Interviewer: The target is a virulence factor domain-containing protein from Chloroflexota.

Target sequence: MSSYKILYWKEIPTQIKYTDSEGSDSSYPLSLFFQQAIDAVAMHDGSISSGEYLDAWAWGESINSQESAEDIISGFDNNIPKSFINKIKQLHDSGERDPSPGAIDKWFTN

Starting minibinder sequence: SSREEEYQRIINEVIEVAEKEGLPEEEVYAHFRAKVREAKAAGDDDLFSFIGENYAPALKRYKEALQ

Here is the predicted structure of the unmutated complex.
């Protein structure tokens, strides 16, 4: 049984750590778009000029999966909603943003 | 040397450059951001975590030295 963890900055996924059935670990980046989104949001919410940018990186829980690392990555990269960055900015400005790891994972299930 | 000693040296290097150049706090944050992004790009999860857990004491000492 393989497993993986997602690396987030606040709620934004950016990388996975994939562990095969023999316990061997590999790290795989998601699309560079996600790092661009992190930087844009961090500029908008004030994180870029404080310790918050550094402090908000977090691994999510380990997820058991039969999927390959490639399929997991594609599940994010190919399902980025339109206006992703602006949606997060708008939620931030309205006070409705949930900046916790996993909070927007459901956005990628379509 | 241990991996932890190597990781601490990376943090110390950021502070040493800042001391030498007289960098304001904001630029020290920028250097730590660059180190975190480099560790992430290299897939070095242990270094990445170490920086996040250990940069703040070093930065605090630097800020106090500026006073």
């Amino acid at each position: 049984m393989s497993s993986y963890k997602i690396l987030y900055w606040k709620e934004i996924p950016t990388q996975i750590k994939y562990t095969d059935s023999e316990g061997s670990d590999s790290s795989y980046p998601l699309s560079l778009f996600f790092q661009q989104a992190i930087d844009a949001v961090a500029m908008h919410d004030g994180s870029i000029s404080s310790g918050e940018y550094l402090d908000a990186w977090a691994w999510g829980e380990s997820i058991n999966s039969q999927e390959s690392a490639e399929d997991i990555i594609s599940g994010f990269d190919n399902n980025i909603p339109k206006s992703f960055i602006n949606k997060i900015k708008q939620l931030h400005d309205s006070g409705e943003r949930d900046p916790s790891p996993g909070a927007i994972d459901k956005w990628f299930t379509n | 040397s241990s991996r932890e000693e190597e990781y601490q040296r990376i943090i110390n290097e950021v502070i040493e450059v800042a001391e030498k150049e007289g960098l304001p706090e904001e630029e020290v944050y920028a250097h730590f951001r660059a180190k975190v992004r480099e560790a992430k790009a290299a897939g070095d999860d242990d270094l990445f975590s170490f920086i996040g857990e250990n940069y703040a004491p070093a930065l605090k000492r630097y800020k106090e030295a500026l006073q």

Designer: The structures and binding effects described here, however plausible, are computed rather than measured.

Interviewer: Is binding lower or higher after Y55Q, in the binder's third helix?

Designer: Lower, by prediction. Glutamine keeps a polar tip but gives up the aromatic ring. Neither this mutant nor the start has a reliable pose, so no particular contact can be blamed.

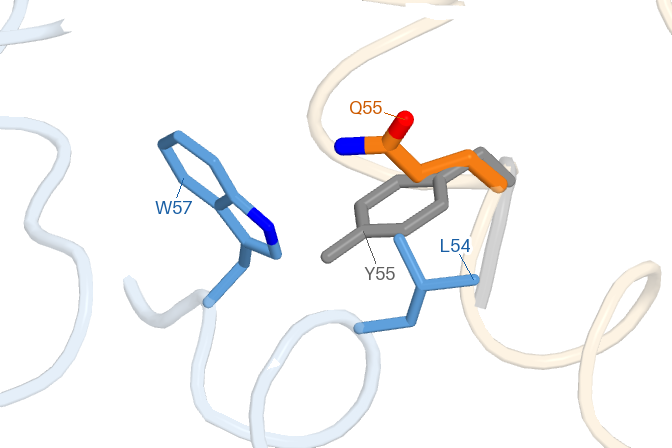
Y55Q near target L54 and W57, with the old binder laid onto the new pose; old side chain gray, new orange, target residues blue. Dashes in these pictures mark polar contacts in a single prediction; the text follows the consensus of the predictions, so the two can differ.

Interviewer: Could Y29R, in the second helix, boost binding?

Designer: No, it is predicted to reduce it. A flat ring becomes a flexible, positively charged chain, but the placement is too uncertain to say why that hurts.

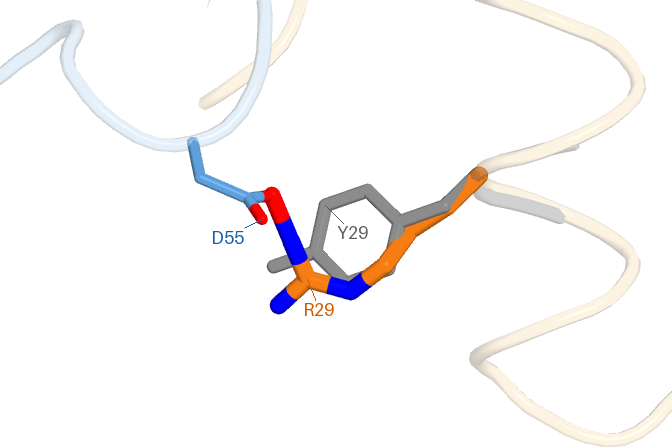
Y29R near target D55, with the old binder laid onto the new pose.

Interviewer: Is Y55I a stronger binder than the start?

Designer: No, it is modelled as weaker. The pose is again unsettled, though the result suggests that hydrophobicity alone cannot replace this tyrosine.

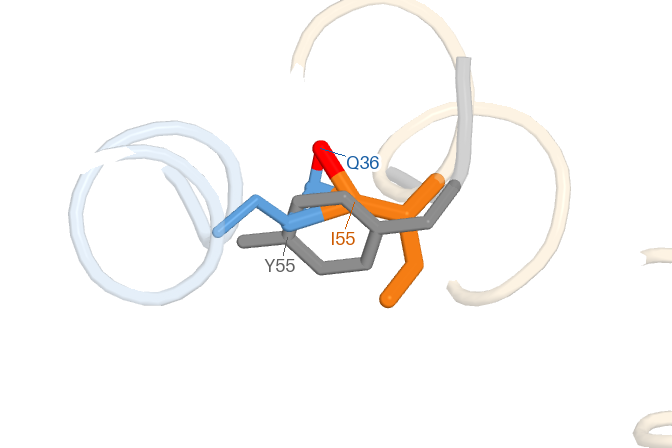
Y55I near target Q36, with the old binder overlaid on the new pose.

Interviewer: Would you label Y29I/F32L a gain, a loss or neutral?

Designer: A predicted loss. Two rings on the binder's second helix become smaller aliphatic groups. Their effects can't be separated, and there is no dependable structure to consult.

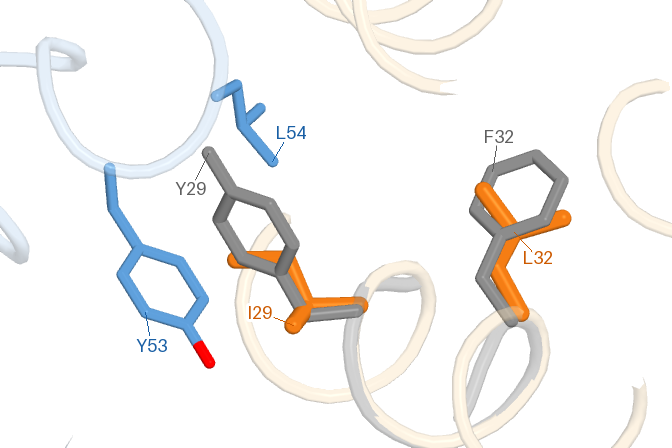
Y29I/F32L near target Y53 and L54, with the old binder overlaid on the new pose.

Interviewer: Would K40T be preferred over the start?

Designer: No, the start is expected to bind better. Threonine branches close to the backbone and may suit the second helix poorly, though that is an inference without trustworthy contacts.

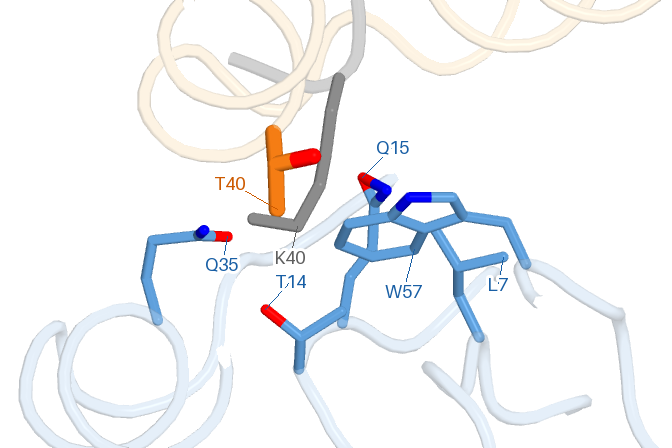
K40T with target L7, T14, Q15, Q35 and W57.

Interviewer: Does R33W lower or raise binding?

Designer: It lowers predicted binding. A charged hydrogen-bond donor on the second helix becomes a bulky ring system, and the uncertain pose leaves the cause open.

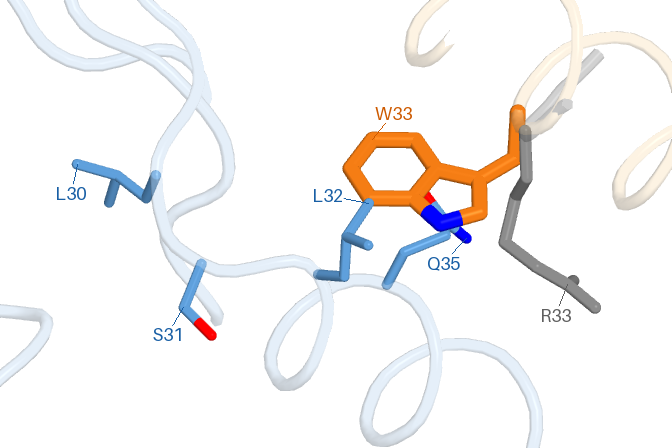
R33W near target L32 and Q35, with the old binder laid onto the new pose.

Interviewer: Could Y29E strengthen binding?

Designer: No, it is expected to weaken it, still with no clear pose. Both charges fare poorly at binder position 29, which hints that losing the tyrosine is the problem.

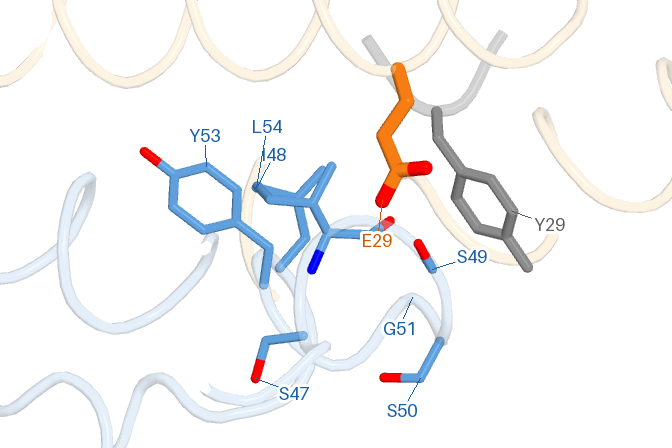
Y29E with target S49, S50, G51 and L54.

Interviewer: Is K40N stronger than the start?

Designer: No, it is predicted to be about equivalent. No reliable contacts explain this, but the lysine's charge seems dispensable.

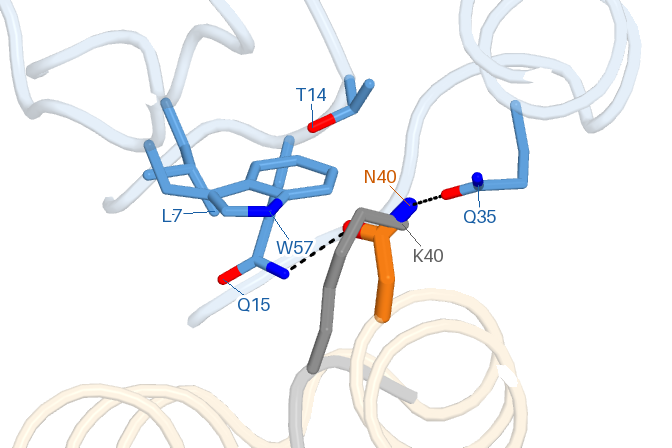
K40N with target L7, T14, Q15, Q35 and W57.

Interviewer: Is F48V, in the third helix, a gain, a loss or neutral?

Designer: Neutral, as computed. The pose remains uncertain, but a smaller hydrophobic side chain appears tolerable here. The start is still the best design so far.

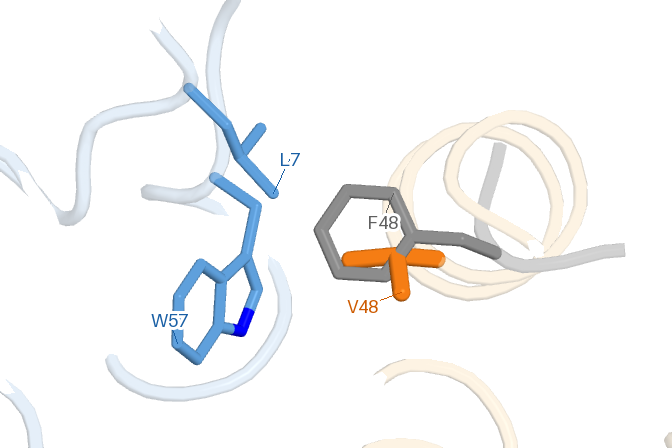
F48V with target L7 and W57.

Interviewer: Would S49E be preferred for engaging the target?

Designer: Yes, it is predicted to bind better, and the complex now has a well-defined pose. Binder E49, on the third helix, hydrogen-bonds to target W59. Glutamate reaches farther than serine and is a good acceptor, which may help settle the binder. This becomes the best design so far.

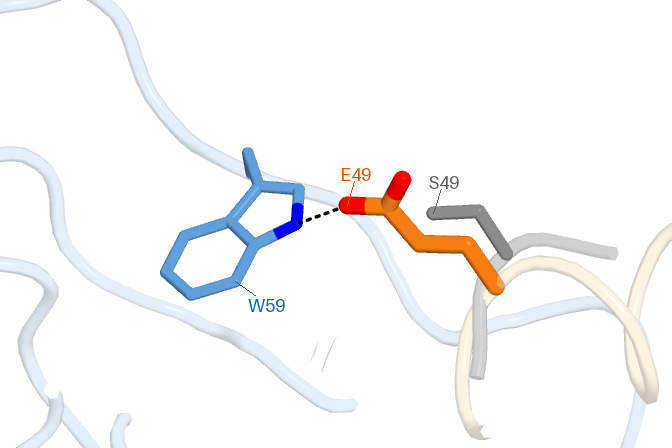
S49E with target W59.

Interviewer: With S49E carried forward, is binding lower or higher after Y55F?

Designer: Far lower, by prediction. Binder Y55 rests against target L54 and D55, and hydrogen-bonds to D55 and the backbone of G51. Phenylalanine lacks only the hydroxyl, yet the pose becomes unreliable. Together with the glutamine and isoleucine mutants, this suggests the site needs a hydroxyl held in place by a ring.

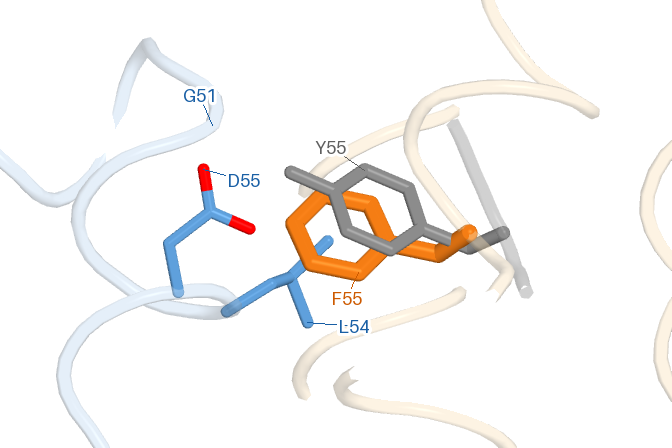
Y55F laid onto the earlier design's pose, with target G51, L54 and D55.

Interviewer: Could R33I improve binding?

Designer: No, predicted binding falls sharply. Binder R33 lies against target I48 and Y53 and hydrogen-bonds to the backbone of that I48. An isoleucine side chain cannot make this bond, and no clear pose remains. Since tryptophan also fares worse, arginine's flexible reach and polar tip probably both count.

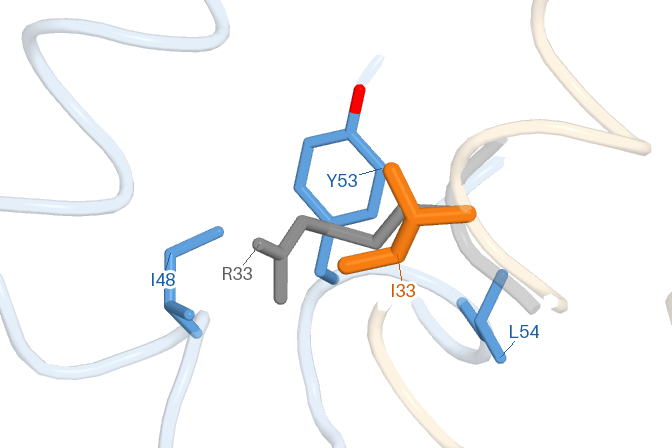
R33I with target I48, Y53 and L54.

Interviewer: Is R37K stronger than the best design so far?

Designer: No, it is modelled as much weaker. Binder R37, on the second helix, forms a salt bridge with target D39. Lysine keeps the charge, yet the placement turns uncertain, so the bridge may depend on arginine's length and broad guanidinium group.

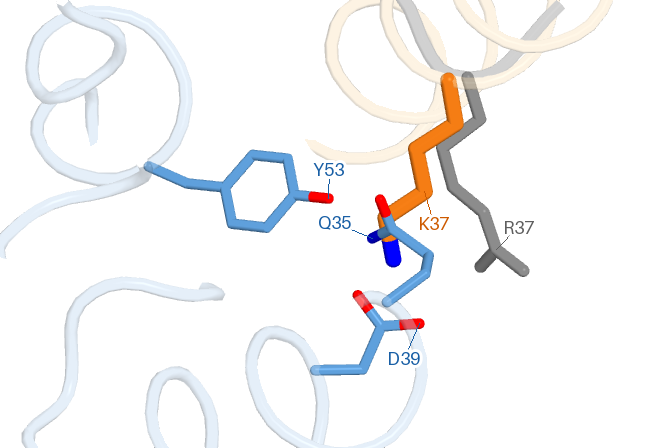
R37K laid onto the earlier design's pose, with target Q35, D39 and Y53.

Interviewer: How would you label Y29L: gain, loss or neutral?

Designer: A large predicted loss. Binder Y29 covers target S49, S50, G51 and L54 and hydrogen-bonds to the G51 backbone. With leucine there is no dependable pose. Every replacement tried here lacks the flat ring and its hydroxyl, which probably fit this stretch of the target together.

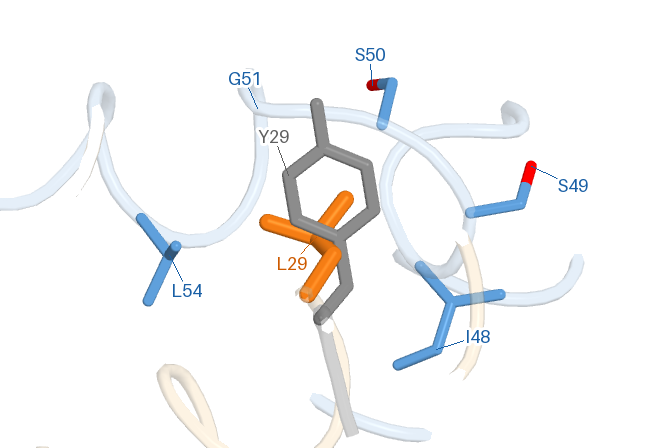
Y29L overlaid on the earlier design's pose, with target S49, S50, G51 and L54.

Interviewer: Would V36M/F48I be preferred over the best design so far?

Designer: No, S49E alone is expected to bind better. Binder V36, on the second helix, touches target W57, while binder F48 touches target L7 and W57. The longer methionine might crowd that tryptophan, but the mutant's pose is uncertain and neither substitution is tested alone.

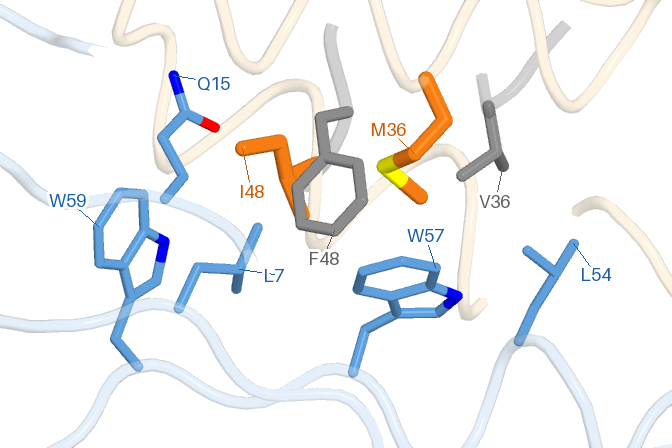
V36M/F48I with target L7, Q15, L54, W57 and W59.

Interviewer: Is binding lower or higher after G52R?

Designer: Far higher, by prediction. Binder G52, on the third helix, only grazes target L54 and D55. Arginine lies against target W57 and hydrogen-bonds to its backbone, apparently filling space that glycine leaves empty.

Nearby contacts shift too. Binder V36 moves from target W57 to L54, and binder E26 meets target S49, while binder Y29 and D45 lose their packing against target L54 and W59, respectively. S49E/G52R is now the best design so far.

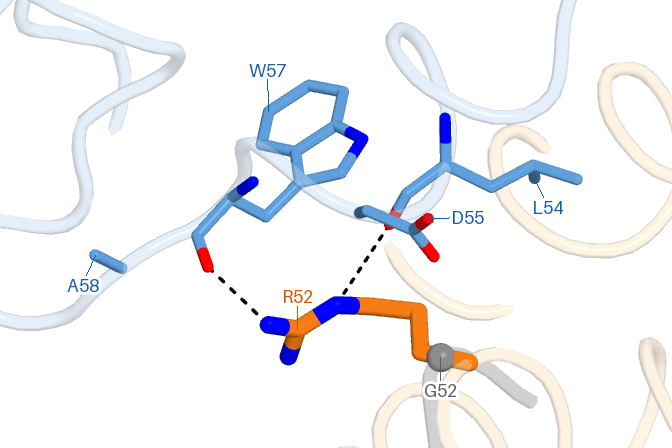
G52R with target L54, D55, W57 and A58.

Interviewer: From there, could R52F boost binding?

Designer: No, it is predicted to reduce it greatly. Phenylalanine still touches target W57, but the backbone hydrogen bond disappears, as does the one from binder Y55 to target G51. Bulk alone seems insufficient, and the arginine stays.

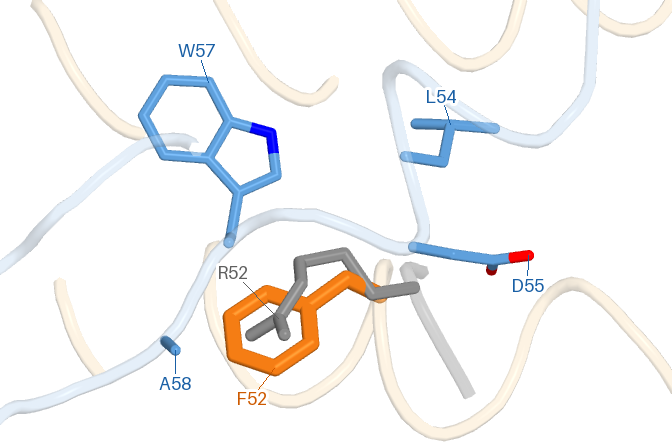
R52F with target L54, D55, W57 and A58.

Interviewer: Is K40G/F48I stronger than the best design so far?

Designer: Yes, it is modelled as stronger, and both substitutions are kept. Binder K40 lies against target L7, T14 and W57 and hydrogen-bonds to T14 and Q35. Glycine trades all that for a hydrogen bond from its own backbone to target Q15. Binder I48 touches target L7 and W57, as the phenylalanine does.

Elsewhere, binder D46 gains a salt bridge with target K17, binder D45 regains target W59, binder V36 returns from target L54 to W57, and binder E26 leaves target S49. Smaller side chains may let the binder settle against the target's strands, but neither substitution can take the credit alone.

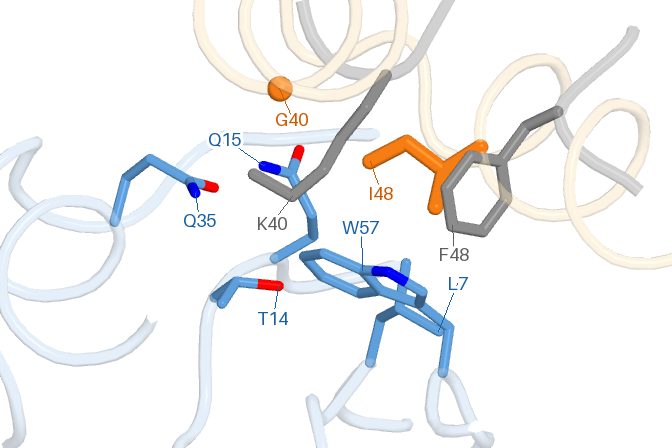
K40G/F48I with target L7, T14, Q15, Q35 and W57.

Interviewer: Which design is best overall?

Designer: The one carrying K40G/F48I/S49E/G52R. It has a confidently modelled interface and is predicted to bind far better than the start.

Its sequence: SSREEEYQRIINEVIEVAEKEGLPEEEVYAHFRAKVREAGAAGDDDLIEFIRENYAPALKRYKEALQ

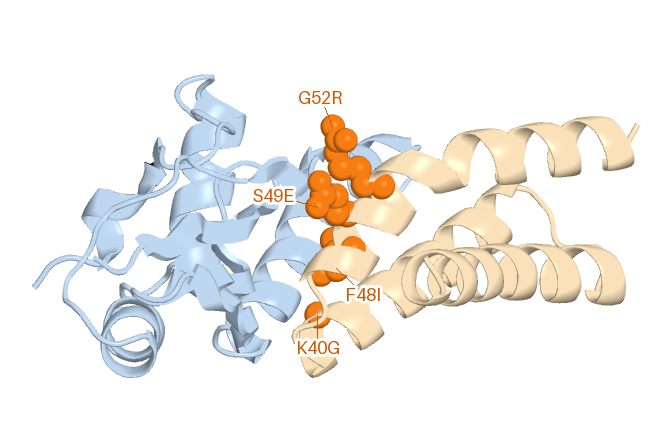
The whole final complex, target pale blue and binder pale orange, with side chains that differ from the start as orange spheres.

Interviewer: What does this target want from a binder?

Designer: The predictions favor side chains that both pack against the target and hydrogen-bond to its backbone. That means binder R52 at target D55 and W57, binder Y55 at target G51, L54 and D55, and binder R33 at target I48 and Y53. They also favor binder R37 opposite target D39, and binder Y29 over target S50, G51 and L54, although its hydrogen bond is absent from the final model.

Hydrophobic binder residues cover the nonpolar patches: F32 meets target L54, V36 meets target W57, and I48 meets target L7 and W57. Glycine at binder position 40 is favored alongside that isoleucine, and binder D45 and D46 pair with target K17. Glutamate is favored at binder position 49, though its bond to target W59 does not appear in the final interface.

The predictions argue against replacing those tyrosines and arginines, even with close relatives. Removing the hydroxyl from binder Y55, or swapping binder R37 for lysine, is enough for a large computed loss.